# Editing a minibinder against the bacterial leucine-responsive regulatory protein

Target, leucine-responsive regulatory protein: MRLLEDAGYIDRYVALLNAARIGLGFTVFVRVWLRGQDEDTTNHFIDSIKSLPEVLECHLMAGDCDFLLRVAVADLDAYRQFQIQHLNRIAGVQNTKTEIPMQRIKQTTQLPL

Starting minibinder: SEEEELRYYEIRFASYFFAALDNIEPESYLEEALREFEREAPHLPALAERLARWKELAREDLEAKRRQ

A model of the two together, with the target as the first chain:
């Protein structure tokens, strides 16, 4: 293990938590469109998202939407509150689309070595 | 189980709820979805009551959004 760490192949060690048992078992994906692509608008959105612990992933997209978020909350009502209190208040957002997975078929951090 | 089926329909209905709030689809689709789900699952008599809460929230949230 120390040789792999010294070579930079191992980034870090983290615990894998059971999200459902800690009350974060509900996943929502959110597509985001910004009003403009200027640096100030984009950076404001990125900074706002980085401050939200419910947002586990935020990706700049090459396709239709500008950003894709993965949000972890307790249930549908918690997502509704998150959307109202945080997501809908971020300046520069033109539109969002909420996509709720019916079932998580596969999710892993294991690399295919 | 009946609870798993009700939750399945609750999640499907919620997609229409948020689509209306996000201005993706018309809010009239909520009424259409409710009627479709009741036809699809006549064995779930609690379905209409379970979804009524979300329908009421949709009306309230959309009204609040229009006032902003």
């Amino acid at each position: 293990m120390r040789l792999l760490e010294d070579a930079g192949y191992i980034d870090r060690y983290v615990a894998l938590l059971n999200a459902a048992r800690i009350g974060l078992g509900f996943t929502v994906f959110v597509r985001v469109w910004l009003r403009g692509q200027d640096e100030d608008t984009t950076n404001h959105f990125i900074d706002s998202i980085k401050s939200l612990p419910e947002v586990l992933e935020c990706h700049l997209m090459a396709g239709d939407c500008d950003f894709l978020l993965r949000v972890a909350v307790a249930d549908l009502d918690a997502y509704r509150q998150f959307q109202i209190q945080h997501l809908n208040r971020i300046a520069g957002v033109q539109n969002t689309k909420t996509e709720i997975p019916m079932q998580r078929i596969k999710q892993t951090t294991q690399l295919p070595l | 189980s009946e609870e798993e089926e009700l939750r399945y329909y609750e999640i499907r209905f919620a997609s229409y709820f948020f689509a209306a709030l996000d201005n993706i689809e018309p809010e009239s689709y909520l009424e259409e979805a409710l009627r479709e789900f009741e036809r699809e699952a006549p064995h779930l008599p609690a379905l209409a009551e379970r979804l009524a809460r979300w329908k009421e929230l949709a009306r309230e949230d959309l009204e609040a959004k229009r006032r902003q």

Every structure and outcome here was computed by structure prediction, and none was measured in an assay.

## Round 1: R7I

R7I, in the binder's first helix, scored below the starting design, which remained the reference, the best design so far and the basis for the next edit. Binder R7 had only grazed target F26, and with isoleucine the binder could not be placed reliably on the target. So faint a contact did not explain the loss, although a β-branched side chain may have suited the helix less well than arginine.

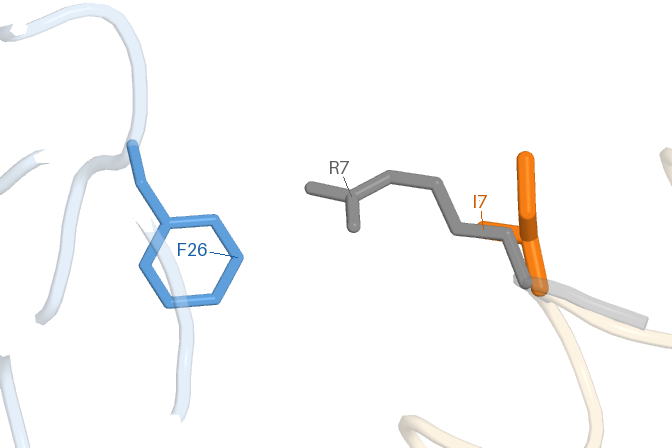
R7I near target F26, with the old side chain in gray, the new one in orange and the target in blue. These views use one predicted model apiece and draw its polar contacts as dashes; the text follows the consensus of the predictions, so the two can differ.

## Round 2: D22K

Predicted affinity decreased with D22K. In the reference, D22 on helix 1 hydrogen-bonded to target Q83, T96 and T98, including the backbone of T98, and rested against T96. The lysine variant had no dependable binding geometry. A carboxylate accepts hydrogen bonds, whereas the charged amine of lysine only donates them, so the edit probably deprived this polar patch of an acceptor.

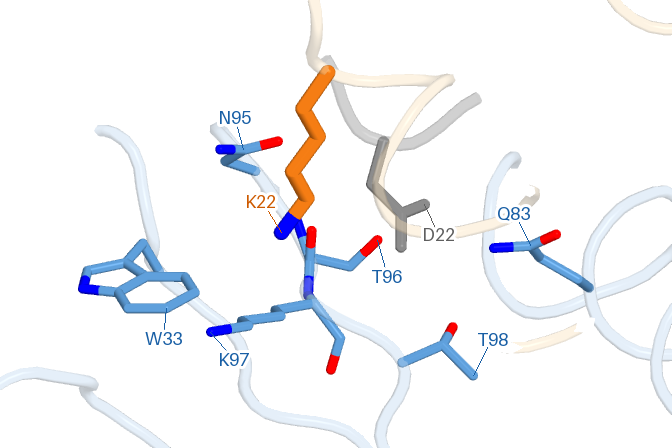
D22K superposed on the earlier pose, among target residues including Q83, T96 and T98.

## Round 3: R53M

R53M, in helix 3, scored about level with the reference and was not kept. Binder R53 had formed a salt bridge with target D77, while methionine found no consistent partner. Elsewhere, binder R7 gained a hydrogen bond to the backbone of target G25, and binder D22 lost one to target T98. Either the salt bridge contributed little, as is common for ion pairs exposed to water, or the changes offset one another.

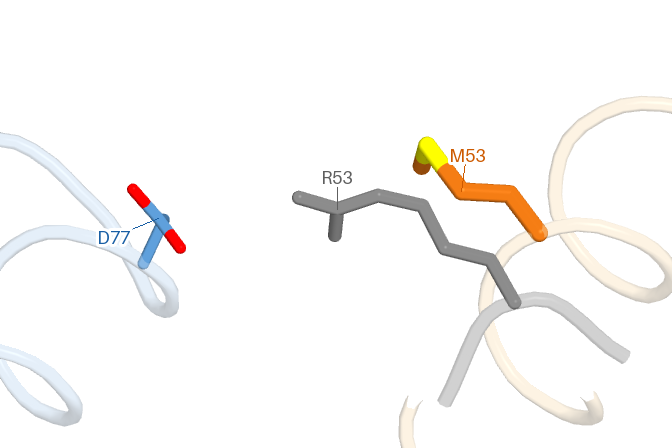
R53M beside target D77.

## Round 4: W54K

The calculation strongly disfavored W54K. The tryptophan, on binder helix 3, had lain against L76 and D77 of a target helix, and without it the model found no convincing arrangement of the complex. An indole ring offers a broad, rigid surface for covering a leucine. A slender, flexible lysine presumably could not replace that cover, even though its charge complemented D77.

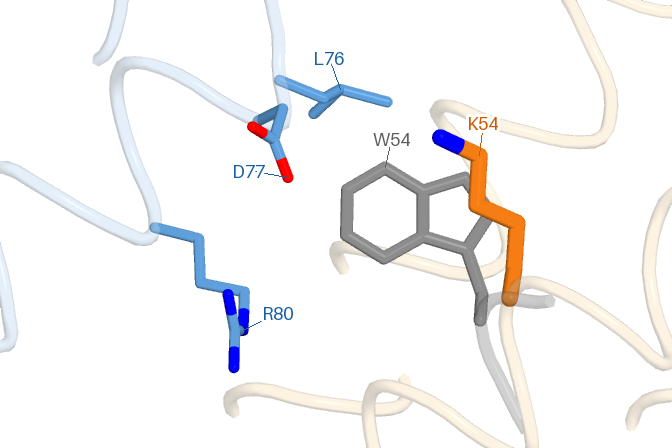
W54K laid onto the earlier pose, with target L76, D77 and R80.

## Round 5: D61E

With D61E, farther along helix 3, the modelled interface deteriorated. Binder D61 had both packed against target R80 and formed a salt bridge with it, whereas the glutamate variant's placement was uncertain. Because the charge was unchanged, geometry was the likelier cause: an extra methylene may have carried the carboxylate past its best position and added flexibility.

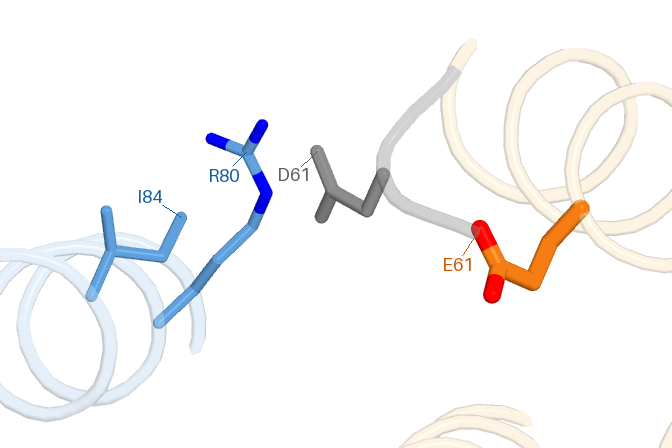
D61E overlaid on the earlier pose, near target R80 and I84.

## Round 6: L21V

L21V scored above the reference and was carried forward. Binder L21, on helix 1, had made only glancing contact with target Q83, and valine made no persistent contact with the target. Binder D22 also lost its hydrogen bond to target T98. These contacts did not account for the gain, which may have arisen from packing within the binder.

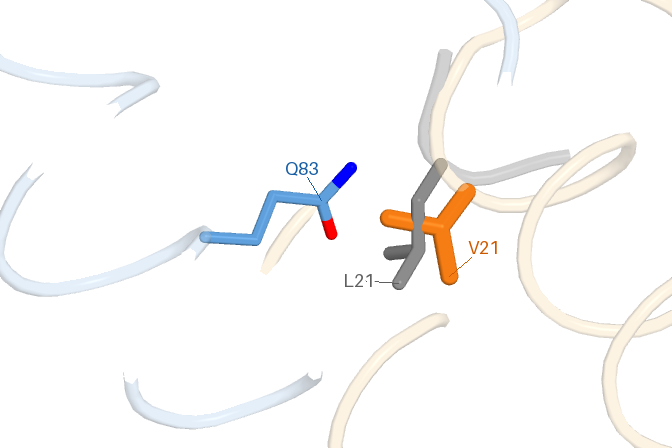
L21V next to target Q83.

## Round 7: D22R

D22R, made on the new reference containing V21, sharply decreased predicted affinity. Binder D22 had still hydrogen-bonded to target Q83, but the arginine variant yielded no trustworthy pose. Like lysine, arginine is a long, positively charged donor. Together the two results suggested that this patch, which also holds target K97, was poorly suited to a cation.

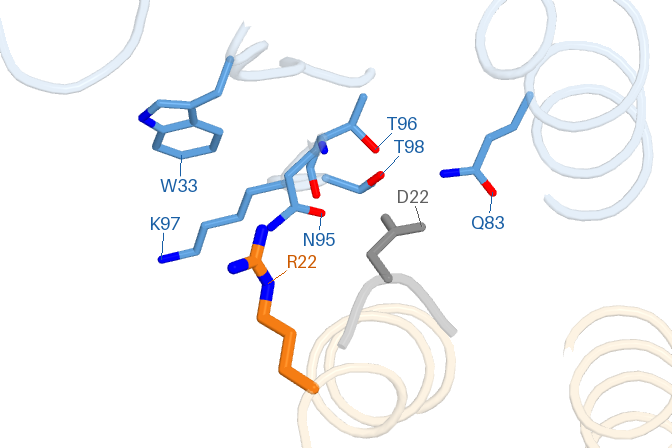
D22R superposed on the earlier pose, with target residues including Q83, T96, K97 and T98.

## Round 8: F18A

F18A scored far below the reference. From helix 1, binder F18 had touched Y79, R80 and Q83 on the target helix and T98 on a target strand, bridging two structural elements. With alanine, the binder's position became uncertain. Trimming the side chain to a methyl group probably left a gap in the middle of the interface.

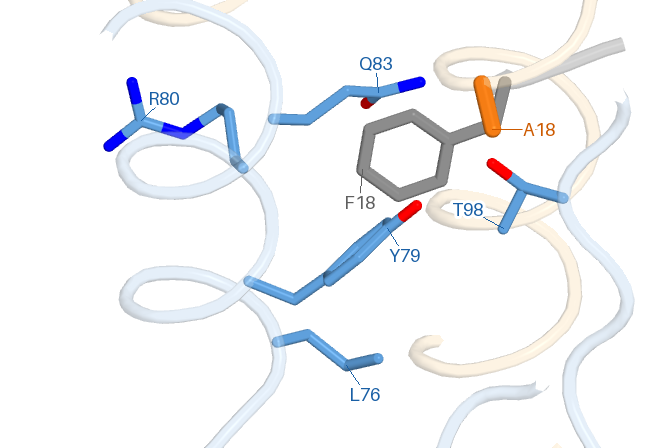
F18A with target L76, Y79, R80, Q83 and T98.

## Round 9: F18L

The modelled interface deteriorated greatly with F18L. No reliable complex emerged to show whether leucine could take over the ring's contacts with target Y79, R80, Q83 and T98. Leucine is hydrophobic, but it is branched and shorter than phenylalanine. Nonpolar character alone therefore seemed insufficient at this position.

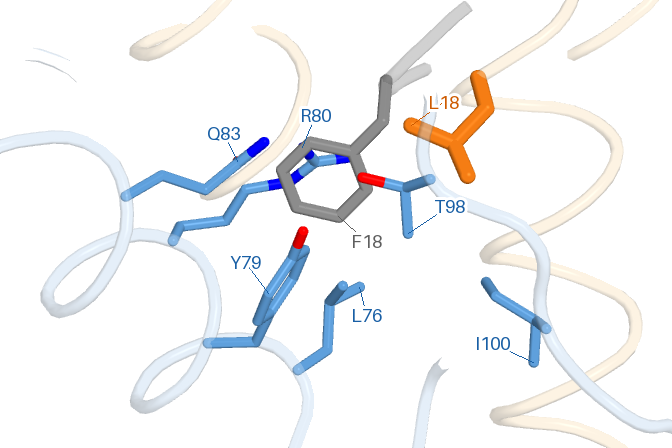
F18L amid target L76, Y79, R80, Q83, T98 and I100.

## Round 10: F18H

F18H was heavily disfavored by the calculation, and the reference kept F18. The packing between the target's helix and strand again gave way to an ill-defined pose. Histidine retains a flat aromatic ring, but one that is smaller and more costly to remove from water. The three replacements implied that the site needed size, flatness and hydrophobicity together.

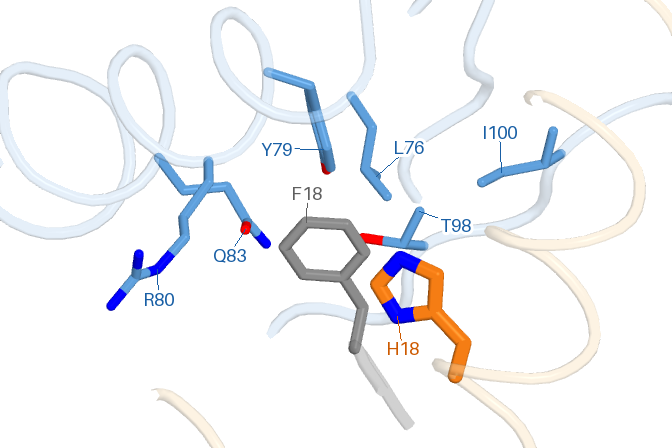
F18H with target L76, Y79, R80, Q83, T98 and I100 around it.

## Round 11: F17Y

Predicted affinity increased with F17Y, which joined L21V in the reference. Binder F17, on helix 1, had lain against target R80, and tyrosine preserved that packing while adding a hydrogen bond to the same residue. Packing also appeared between binder I11 and target F26, and between binder W54 and target D77.

Tyrosine plausibly suited R80 because its ring can lie along an arginine while its hydroxyl accepts a hydrogen bond from the guanidinium group. The contacts gained elsewhere may have contributed too.

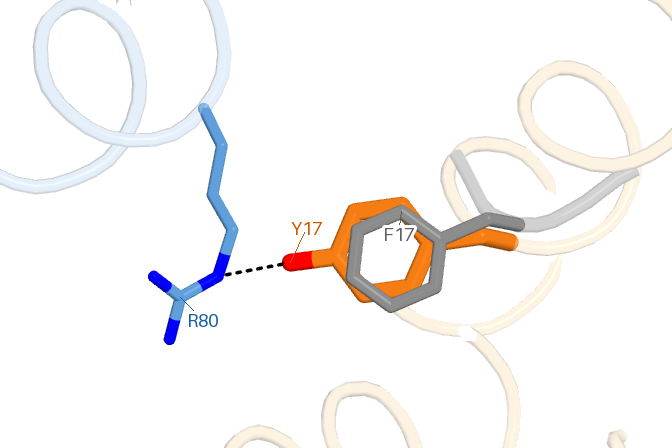
F17Y alongside target R80.

## Round 12: E10P

E10P brought a large decrease in predicted affinity. Binder E10 had packed against target L76, and the proline variant could not be positioned with confidence. Proline lacks the amide hydrogen needed for helical hydrogen bonding, and its ring crowds the preceding turn. The damage probably went beyond one lost contact, since distorting helix 1 would displace several interface residues at once.

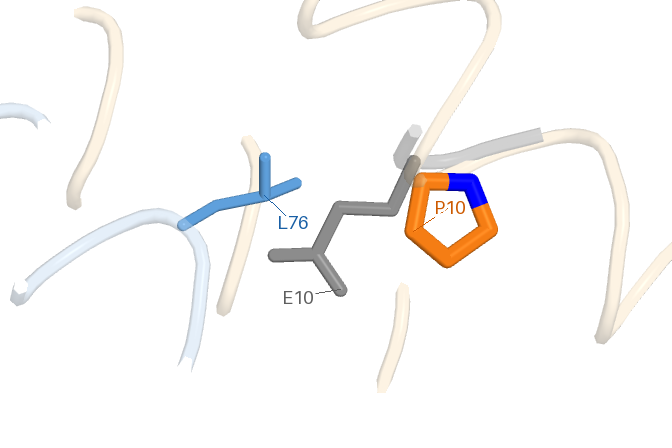
E10P near target L76.

## Round 13: I24H

The I24H variant scored far below the reference. Binder I24, in the loop after helix 1, had leaned on target K97, whereas histidine held no lasting contact with the target. Binder I11 also lost its packing against target F26. Despite its charged tip, lysine has a hydrocarbon stem, which likely matched isoleucine better than it matched a polar imidazole ring.

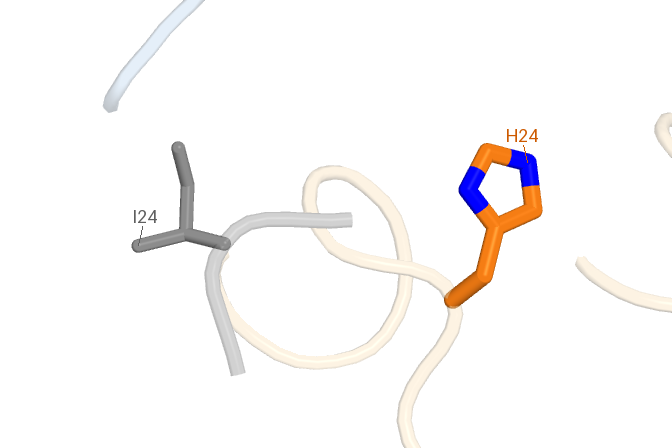
I24H with the old binder laid onto the new pose and no target residue close enough to draw.

## Round 14: I24V

The calculation disfavored I24V, though less severely than I24H. Valine likewise failed to maintain the contact with target K97. In addition, binder E10 lost its packing against target L76, and binder D22 its hydrogen bond to target Q83. Valine shares the branching and nonpolar character of isoleucine but is one carbon smaller, so reach appeared to matter as well as chemistry. The reference retained I24.

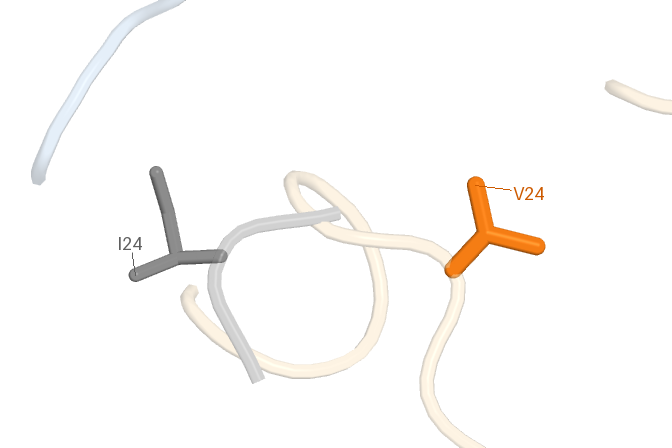
I24V with the old binder superposed on the new pose, where no target residue lies near enough to be shown.

## Round 15: R12M

The modelled interface deteriorated with R12M, in helix 1. Binder R12 had packed against M102 in a target loop, which the new methionine only brushed. Binder F13 gained contact with target L76, but binder E10, I11 and F18 lost their packing against target L76, F26 and I100, respectively. These scattered changes suggested a small shift of the whole helix. A more hydrophobic side chain did not ensure closer packing, even opposite a hydrophobic partner.

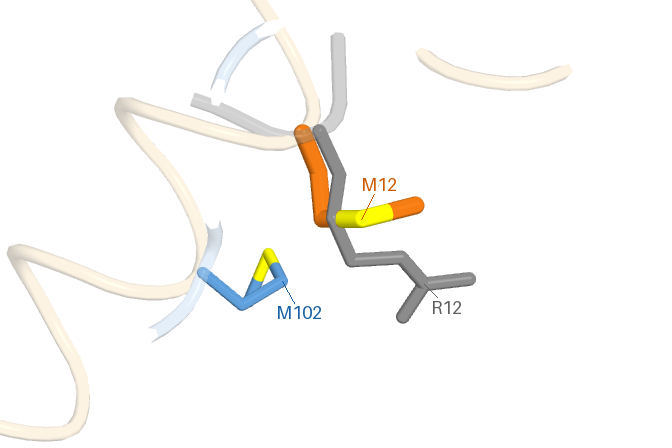
R12M beside target M102.

## Round 16: D22E

D22E was favored by the calculation, making L21V+F17Y+D22E the reference. Before the edit, binder D22 had hydrogen-bonded to target Q83 and T96 and packed against T96. Glutamate kept these interactions, added hydrogen bonds to target T98, including its backbone, and extended the packing to target K97 and T98.

The extra methylene apparently let the carboxylate reach the strand more comfortably. Length alone was unlikely to be the reason, because the long cations lysine and arginine had both scored below aspartate. The same aspartate-to-glutamate exchange had been disfavored at binder position 61, so its value seemed to depend on local geometry.

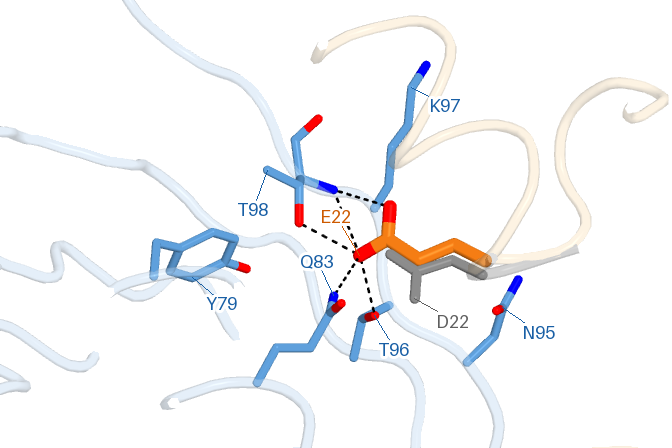
D22E with target Y79, Q83, N95, T96, K97 and T98.

## Round 17: R50F

The modelled interface improved with R50F, and the edit was kept. Binder R50, on helix 3, had had no regular partner on the target, whereas phenylalanine packed against target L76. Binder I11 also gained contact with target I100. The ring probably helped by extending the nonpolar cover over L76, recruiting a position that had lain outside the interface.

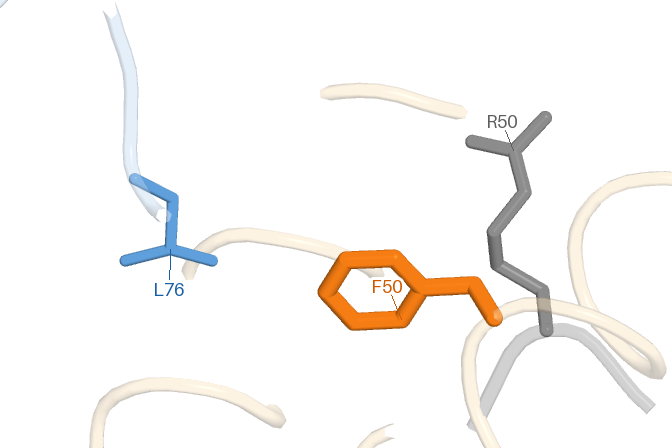
R50F next to target L76.

## L21V+F17Y+D22E+R50F

The best design overall carried L21V+F17Y+D22E+R50F. It scored far above the starting design, and its interface was predicted with confidence.

Final minibinder: SEEEELRYYEIRFASYYFAAVENIEPESYLEEALREFEREAPHLPALAEFLARWKELAREDLEAKRRQ

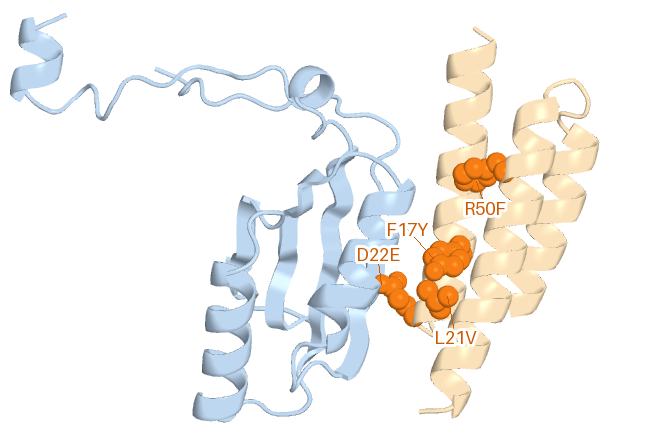
The whole L21V+F17Y+D22E+R50F complex, with the target in pale blue, the binder in pale orange and the side chains that differ from the start as orange spheres.

## What the predictions favored against this target

The predictions favored large, nonpolar aromatic side chains at the center of the interface. Binder F18 spanned the target's helix and strand, and alanine, leucine and histidine all fell far short of it. Binder F50 and W54 joined F18 and A14 around target L76. Farther out, binder Y8, I11 and R12 covered target M102, with I11 also reaching target I100. At binder position 24, the preferred side chain was aliphatic and long enough to meet target K97.

Around this core, the calculation favored hydrogen-bond acceptors of suitable length. Glutamate was the best residue tried at binder position 22, facing target Q83, T96 and T98. Target R80 was best served by tyrosine at binder position 17 and the shorter acid, aspartate, at 61, with binder W54 and L57 packed alongside. The salt bridge from binder R53 to target D77 appeared dispensable. Valine was preferred to leucine at binder position 21, and arginine to isoleucine at 7, for reasons the contacts did not reveal.

By these predictions, the binder edits to avoid were a positive charge at 22, a smaller side chain at 18, lysine at 54, a shorter or polar residue at 24, methionine at 12, a longer acid at 61 and proline at 10, within the helix that carried much of the interface.